The target is the bacterial small ribosomal subunit protein uS15.

Target sequence: MELDPVVTDSRKQQTIKEFQTKEGDSGSVEVQVALLTGRINQITEHLRTHPKDKHSQHGLLRLVGQRRRLLRYLGQEDVGRYRSLITRLGLRR

Starting nanobody (VHH), numbered sequentially along the chain: QVQLQESGGGLVQAGGSLRLSCAASGNLSNTVLMGWYRQAPGKEREFVAGILPGGNTNYADSVKGRFTISRDNAKNTVYLQMNSLKPEDTAVYYCAVGKLPPSRGGRLSVYWGQGTQVTVSS

All structures and binding outcomes described here are computational predictions, and none comes from an experiment.

Trial 1, G106D/L108F, likely makes the nanobody a looser binder than the starting design. Both positions lie in CDR3, where Gly106 has no steady contact and Leu108 rests against target Thr44 and Leu60. The variant cannot be placed on the target with confidence, so its contacts are unknown. A rigid aromatic ring may fit poorly where leucine sits, and aspartate may restrict the loop. The starting design remains the current lead.

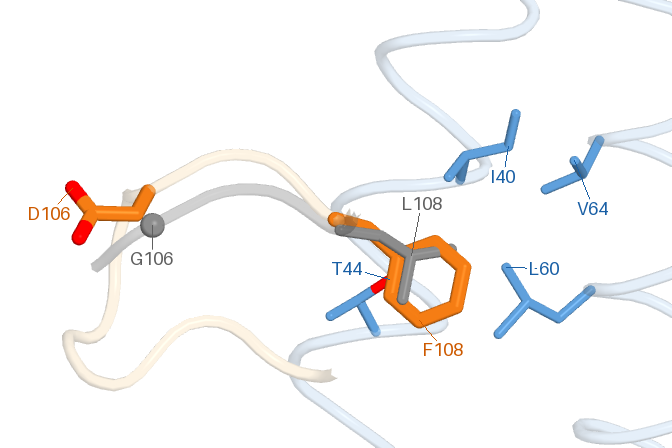
Close-up of L108F and G106D with target Ile40, Thr44, Leu60 and Val64; in the close-ups, old side chains are gray, new ones orange and target residues blue. Here and below, any dashes link polar atoms that lie close in one sampled model; only those that persist from model to model count as bonds in the text.

Once G50N/L108F is introduced in trial 2, the nanobody is predicted to become a weaker binder. Its Gly50, in CDR2, only grazes target Leu61, and asparagine would bring a polar amide to that nonpolar surface. Again no reliable pose emerges. The recurrence of L108F casts suspicion on the phenylalanine, although its effect is not isolated.

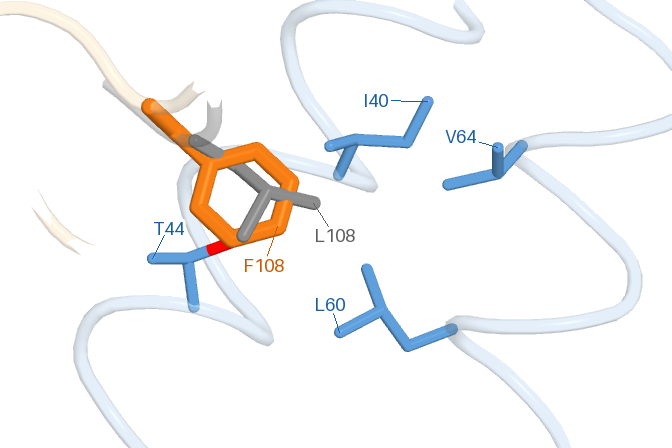
L108F, laid onto the earlier design's pose, with target Ile40, Thr44, Leu60 and Val64.

In trial 3, L100D/S103T appears detrimental to predicted binding. In CDR3, Leu100 lies against target Thr44 and Arg48, while Ser103 brushes Arg48. Aspartate could in principle pair with the arginine, but the variant has no dependable pose. Lost nonpolar contact at position 100, or a branched residue constraining the loop at 103, may outweigh any charge attraction.

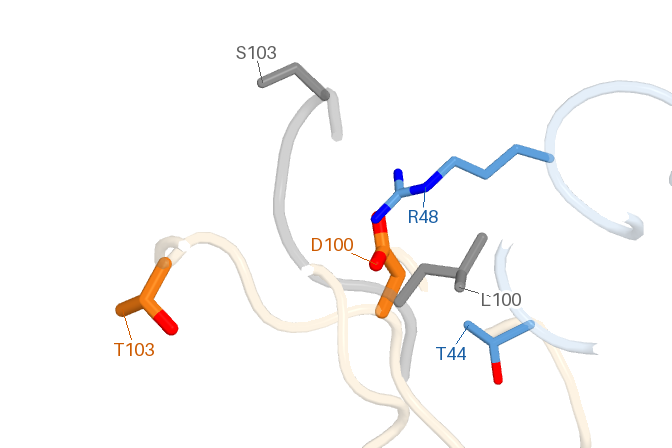
L100D and S103T, laid onto the earlier design's pose, with target Thr44 and Arg48.

Trial 4, L33H/L52I, likely loosens binding relative to the current lead. Leu33 in CDR1 covers target Leu60 and Leu61, and Leu52 in CDR2 makes only marginal contact with target Gln57. The placement of the variant is uncertain. Histidine is plausibly too polar for the leucine pair, though the changed branching at position 52 may also contribute.

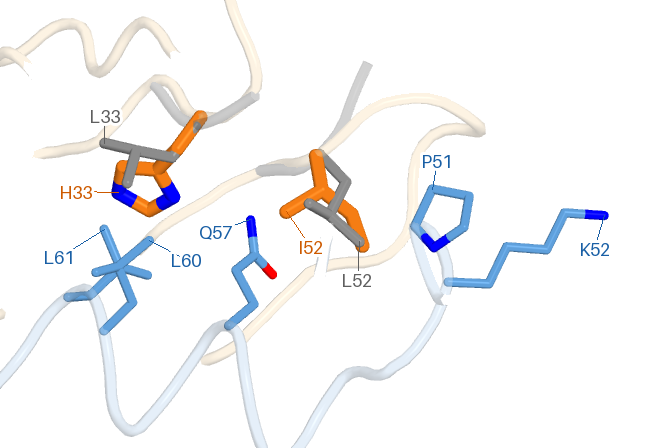
L52I and L33H, laid onto the earlier design's pose, with target Pro51, Lys52, Gln57, Leu60 and Leu61.

With L33R/V110P in trial 5, the nanobody is expected to bind more weakly, and its pose is unresolved. Arginine would put a charge where Leu33 meets target Leu60 and Leu61. Proline replaces the CDR3 valine that contacts target Val64, and it could also distort the backbone. After this trial the starting design is still the current lead.

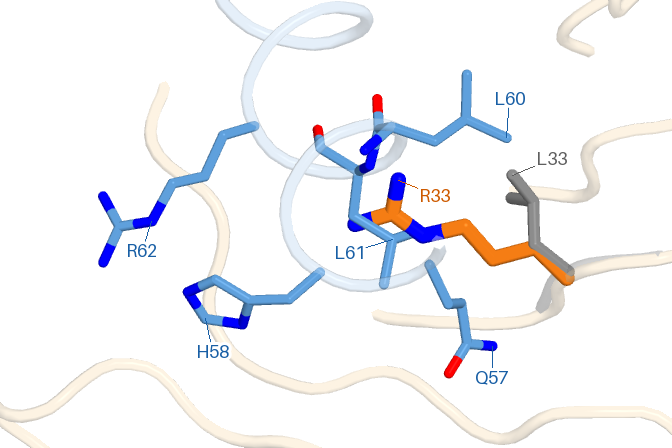
L33R, laid onto the earlier design's pose, with target Gln57, His58, Leu60, Leu61 and Arg62.

In trial 6, V32L/S103G appears highly beneficial to predicted binding. Val32 in CDR1 has no stable contact, whereas the longer Leu32 reaches target Thr44. In CDR3, the faint contact of Ser103 with target Arg48 gives way to a hydrogen bond from the Gly103 backbone, perhaps because glycine permits a more suitable turn. Binder Asn58 also gains contact with target Leu61. The credit cannot be divided between the substitutions, and both are carried forward in the new current lead.

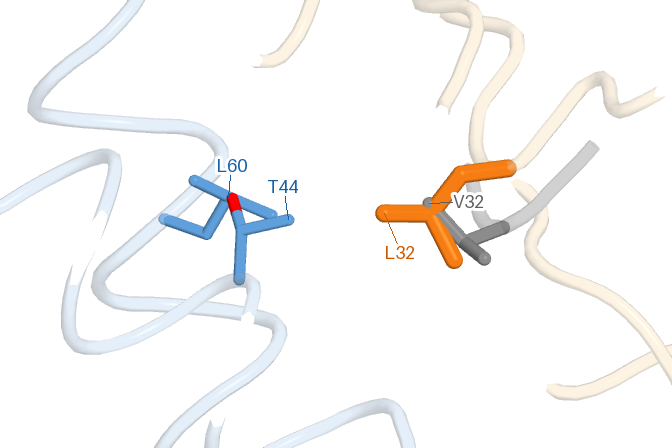
Close-up of V32L with target Thr44 and Leu60.

Trial 7, Y59R/L108F, likely makes the nanobody a much looser binder than the current lead. In that lead, Tyr59 of CDR2 just touches target His58, and Leu108 sits against target Ile40. No trustworthy pose is obtained for the variant. Phe108 has now accompanied losses with different partners, which suggests a poor fit, while Arg59 adds positive charge near an already basic surface.

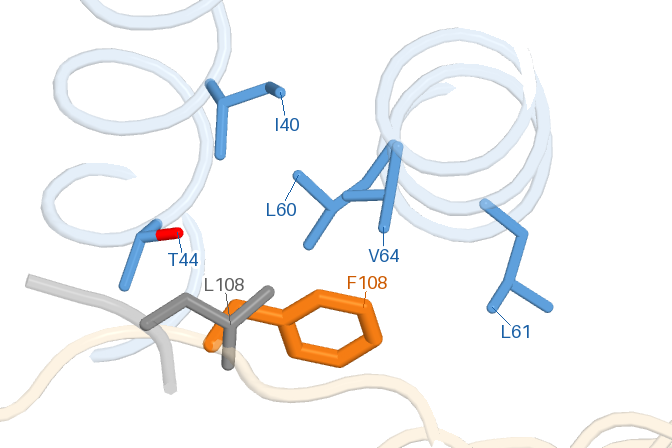
Close-up of L108F with target Ile40, Thr44, Leu60, Leu61 and Val64.

Once L33R/R107A is introduced in trial 8, the nanobody becomes a far weaker binder in the prediction, with no well-defined pose. Arginine again replaces the leucine facing target Leu60 and Leu61. Alanine removes the CDR3 side chain of Arg107, a residue that hydrogen-bonds to the backbone of target Leu89 and contacts Gly90. Either change could be costly, but the repeated losses with polar residues at position 33 point to a need for a nonpolar one.

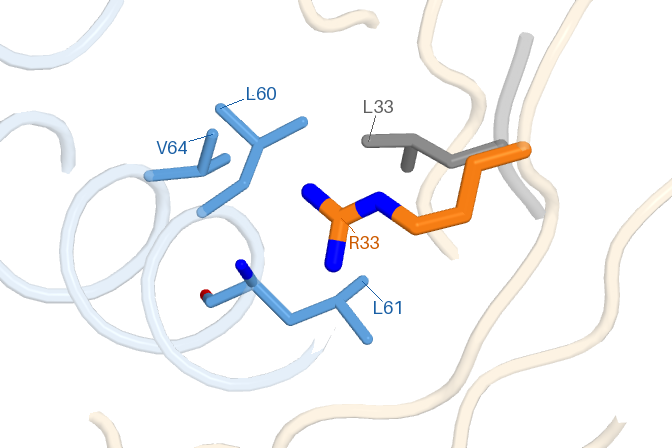
L33R, laid onto the earlier design's pose, with target Leu60, Leu61 and Val64.

In trial 9, N58E/G106Y appears strongly detrimental to computed binding. Asn58 in CDR2 hydrogen-bonds to target Gln57 and lies against His58 and Leu61, while binder Gly106 skims target Glu45 and Arg48. The variant's contacts cannot be assigned reliably. Glutamate is longer than asparagine and lacks its side-chain hydrogen-bond donor, and tyrosine may crowd a loop that runs close to the target helix.

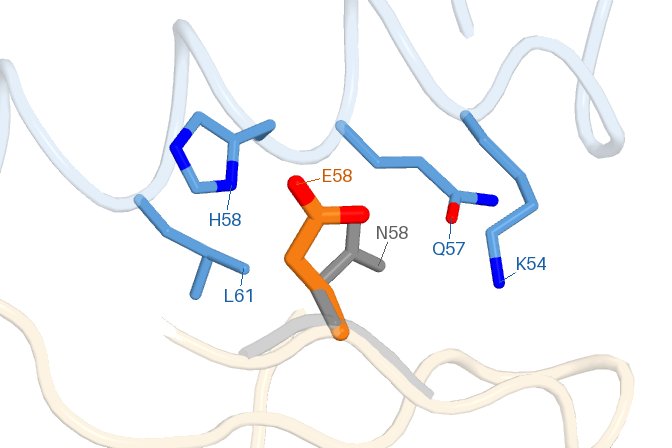
N58E, laid onto the earlier design's pose, with target Lys54, Gln57, His58 and Leu61.

Trial 10, L52F/S109Y, likely makes the nanobody a tighter binder than the current lead. Leu52 contacts target Gln57 and Leu61, and Phe52 keeps these while extending to Leu60. In CDR3, Ser109 has no consistent contact, and Tyr109 only brushes target Gly90. Broader coverage of the leucine patch by the Phe52 ring is the more plausible source of the gain, although the substitutions are not tested separately. Both are retained, and this variant becomes the current lead.

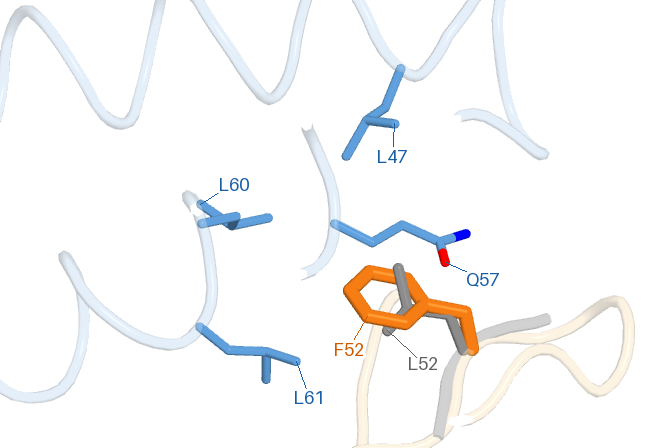
Close-up of L52F with target Leu47, Gln57, Leu60 and Leu61.

With N56Q/R107H in trial 11, the nanobody is predicted to be neither a tighter nor a weaker binder. In CDR2, Gln56 preserves the hydrogen bond of Asn56 to the target Lys52 backbone and its contact with Gln57. It gives up the hydrogen bond to Gln57 but now leans on Lys52. Arg107, by now only loosely touching target Asn41, Thr44, Leu89 and Gly90, yields to a histidine that settles against Asn41, and binder Leu108 loses contact with target Thr44. These gains and losses seem to cancel, and the current lead is kept.

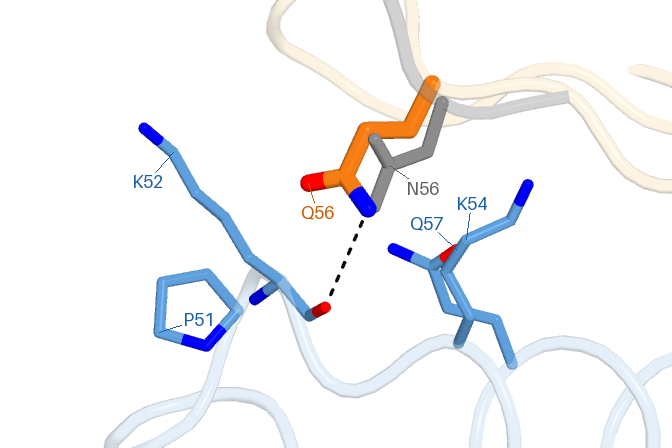
Close-up of N56Q with target Pro51, Lys52, Lys54 and Gln57.

In trial 12, F52L/Y109K appears very detrimental to predicted binding. Restoring leucine at position 52 keeps the contacts with target Gln57 and Leu61 but forfeits Leu60. Lys109 exchanges the light touch of tyrosine on target Gly90 for an equally light one on Arg92. The result supports a role for Phe52. Because this loss exceeds the gain in trial 10, repulsion between the new lysine and the target arginine may add to it.

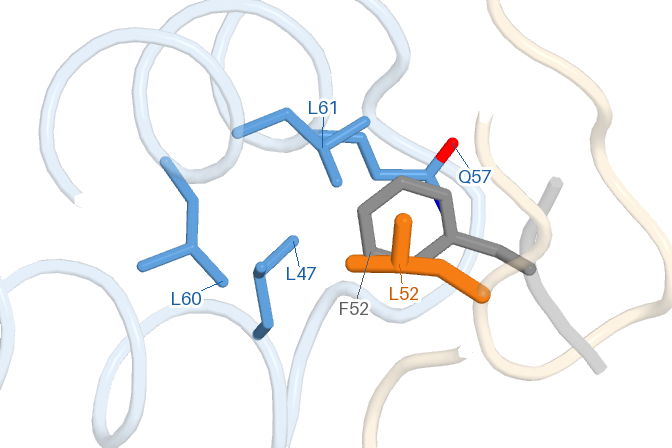
Close-up of F52L with target Leu47, Gln57, Leu60 and Leu61.

Trial 13, L100V/Y109I, likely leaves binding about as tight as in the current lead. The shorter Val100 still meets target Thr44 but no longer reaches Arg48, and binder Leu108 slips off Thr44. Ile109 rests against target Arg92, where Tyr109 only grazed Gly90, which may compensate. Position 109 thus seems not to require an aromatic ring. Neither substitution is adopted.

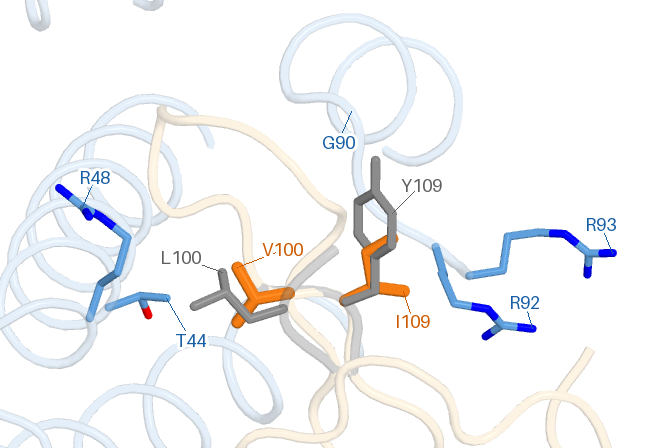
Close-up of L100V and Y109I with target Thr44, Arg48, Gly90, Arg92 and Arg93.

Once G105L/L108W is introduced in trial 14, the nanobody is expected to become a much weaker binder. In the current lead, the backbone of CDR3 Gly105 hydrogen-bonds to target Glu45, and Leu108 nestles among target Ile40, Thr44 and Leu60. The variant has no credible pose. Tryptophan, like phenylalanine, may be too bulky for this site, and leucine at position 105 may disfavor the turn that glycine allows.

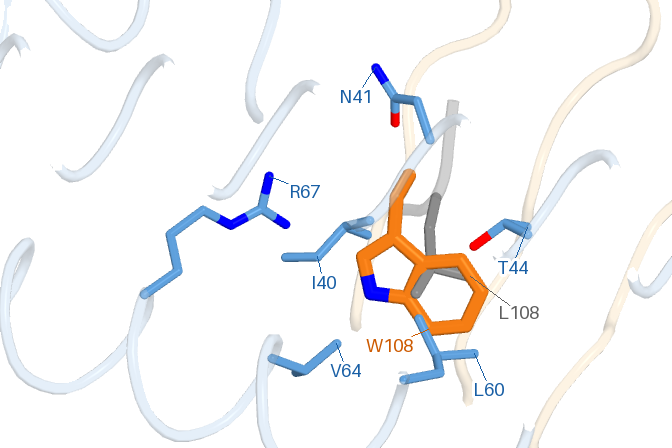
Close-up of L108W with target Ile40, Asn41, Thr44, Leu60, Val64 and Arg67.

In trial 15, R107K/L108P appears markedly detrimental to modelled binding, and the pose is again undetermined. Lysine keeps the charge of Arg107, whose contacts are slight and whose replacement by histidine seemed tolerable. Proline is therefore the likelier cause, since it constrains the backbone and lacks the reach of leucine toward target Ile40, Thr44 and Leu60. Together with the aromatic variants, this suggests that shape matters at position 108 as well as hydrophobicity.

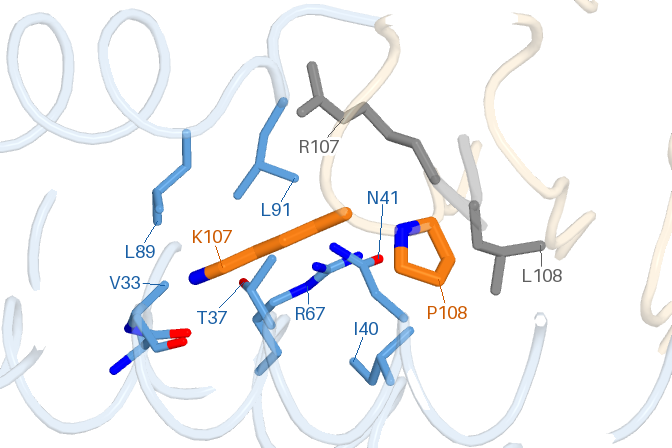
L108P and R107K, laid onto the earlier design's pose, with target residues including Thr37, Ile40, Asn41, Arg67 and Leu89.

Trial 16, Y59H/P101T, likely makes the nanobody neither tighter nor looser than the current lead. His59, like Tyr59, scarcely meets target His58. In CDR3, the backbone hydrogen bond from Pro101 to target Arg48 disappears, and Thr101 has no lasting contact. Binder Leu100 also loses target Arg48, and Leu108 loses target Thr44. The contacts do not explain why these losses carry no evident cost. The current lead is unchanged.

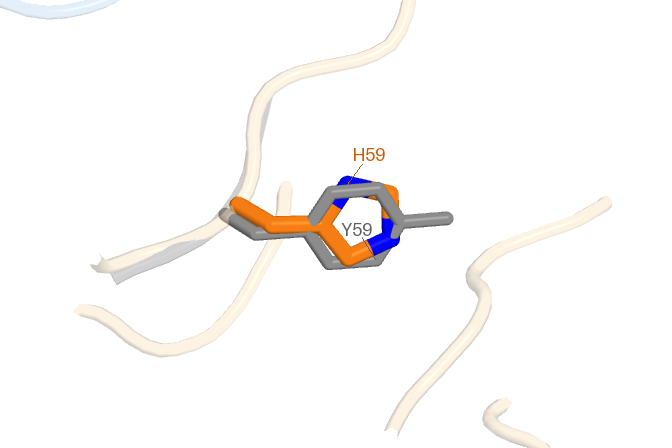
Close-up of Y59H, with no target residue near enough to be drawn.

The best design overall is that of trial 10, which carries V32L/L52F/S103G/S109Y. It is predicted to bind far better than the starting design, with moderate confidence in the modelled interface.

Final sequence: QVQLQESGGGLVQAGGSLRLSCAASGNLSNTLLMGWYRQAPGKEREFVAGIFPGGNTNYADSVKGRFTISRDNAKNTVYLQMNSLKPEDTAVYYCAVGKLPPGRGGRLYVYWGQGTQVTVSS

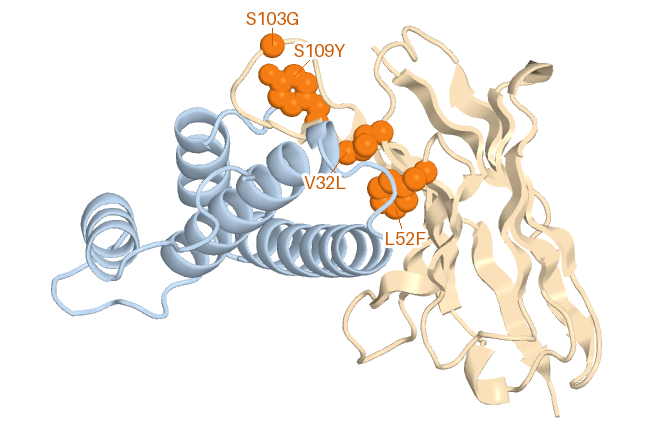
The whole final complex, with the target in pale blue, the binder in pale orange and the side chains that differ from the start as orange spheres.

For this target, the predictions favor nonpolar coverage of its helical patch at Leu60, Leu61 and Val64. The binder supplies this through Leu33, an aromatic Phe52 and Val110, supported by framework Tyr37, Phe47 and Trp112. Leucine is preferred at binder position 108, against target Ile40, Thr44 and Leu60, and a leucine or valine at position 100 suits Thr44. Leu32 accompanies the largest gain, although its contact with Thr44 is not evident in the final model.

Around this core, the predictions favor neutral amides at binder positions 56 and 58, near target Lys52 and Gln57. They also favor glycines at 103, 105 and 106, whose backbones hydrogen-bond to target Arg48, Glu45 and Thr44. Framework Glu44 forms a salt bridge with target Arg69, whereas framework Arg45 lies near the like charges of target Arg68 and Arg72; neither position is varied here. Binder positions 59, 101, 107 and 109 appear to tolerate some change.

The predictions disfavor polar or charged residues at binder position 33, aromatic residues or proline at 108, aspartate at 100, glutamate at 58, lysine at 109 and side chains at the CDR3 glycines. Each of these cautions is an inference from paired substitutions.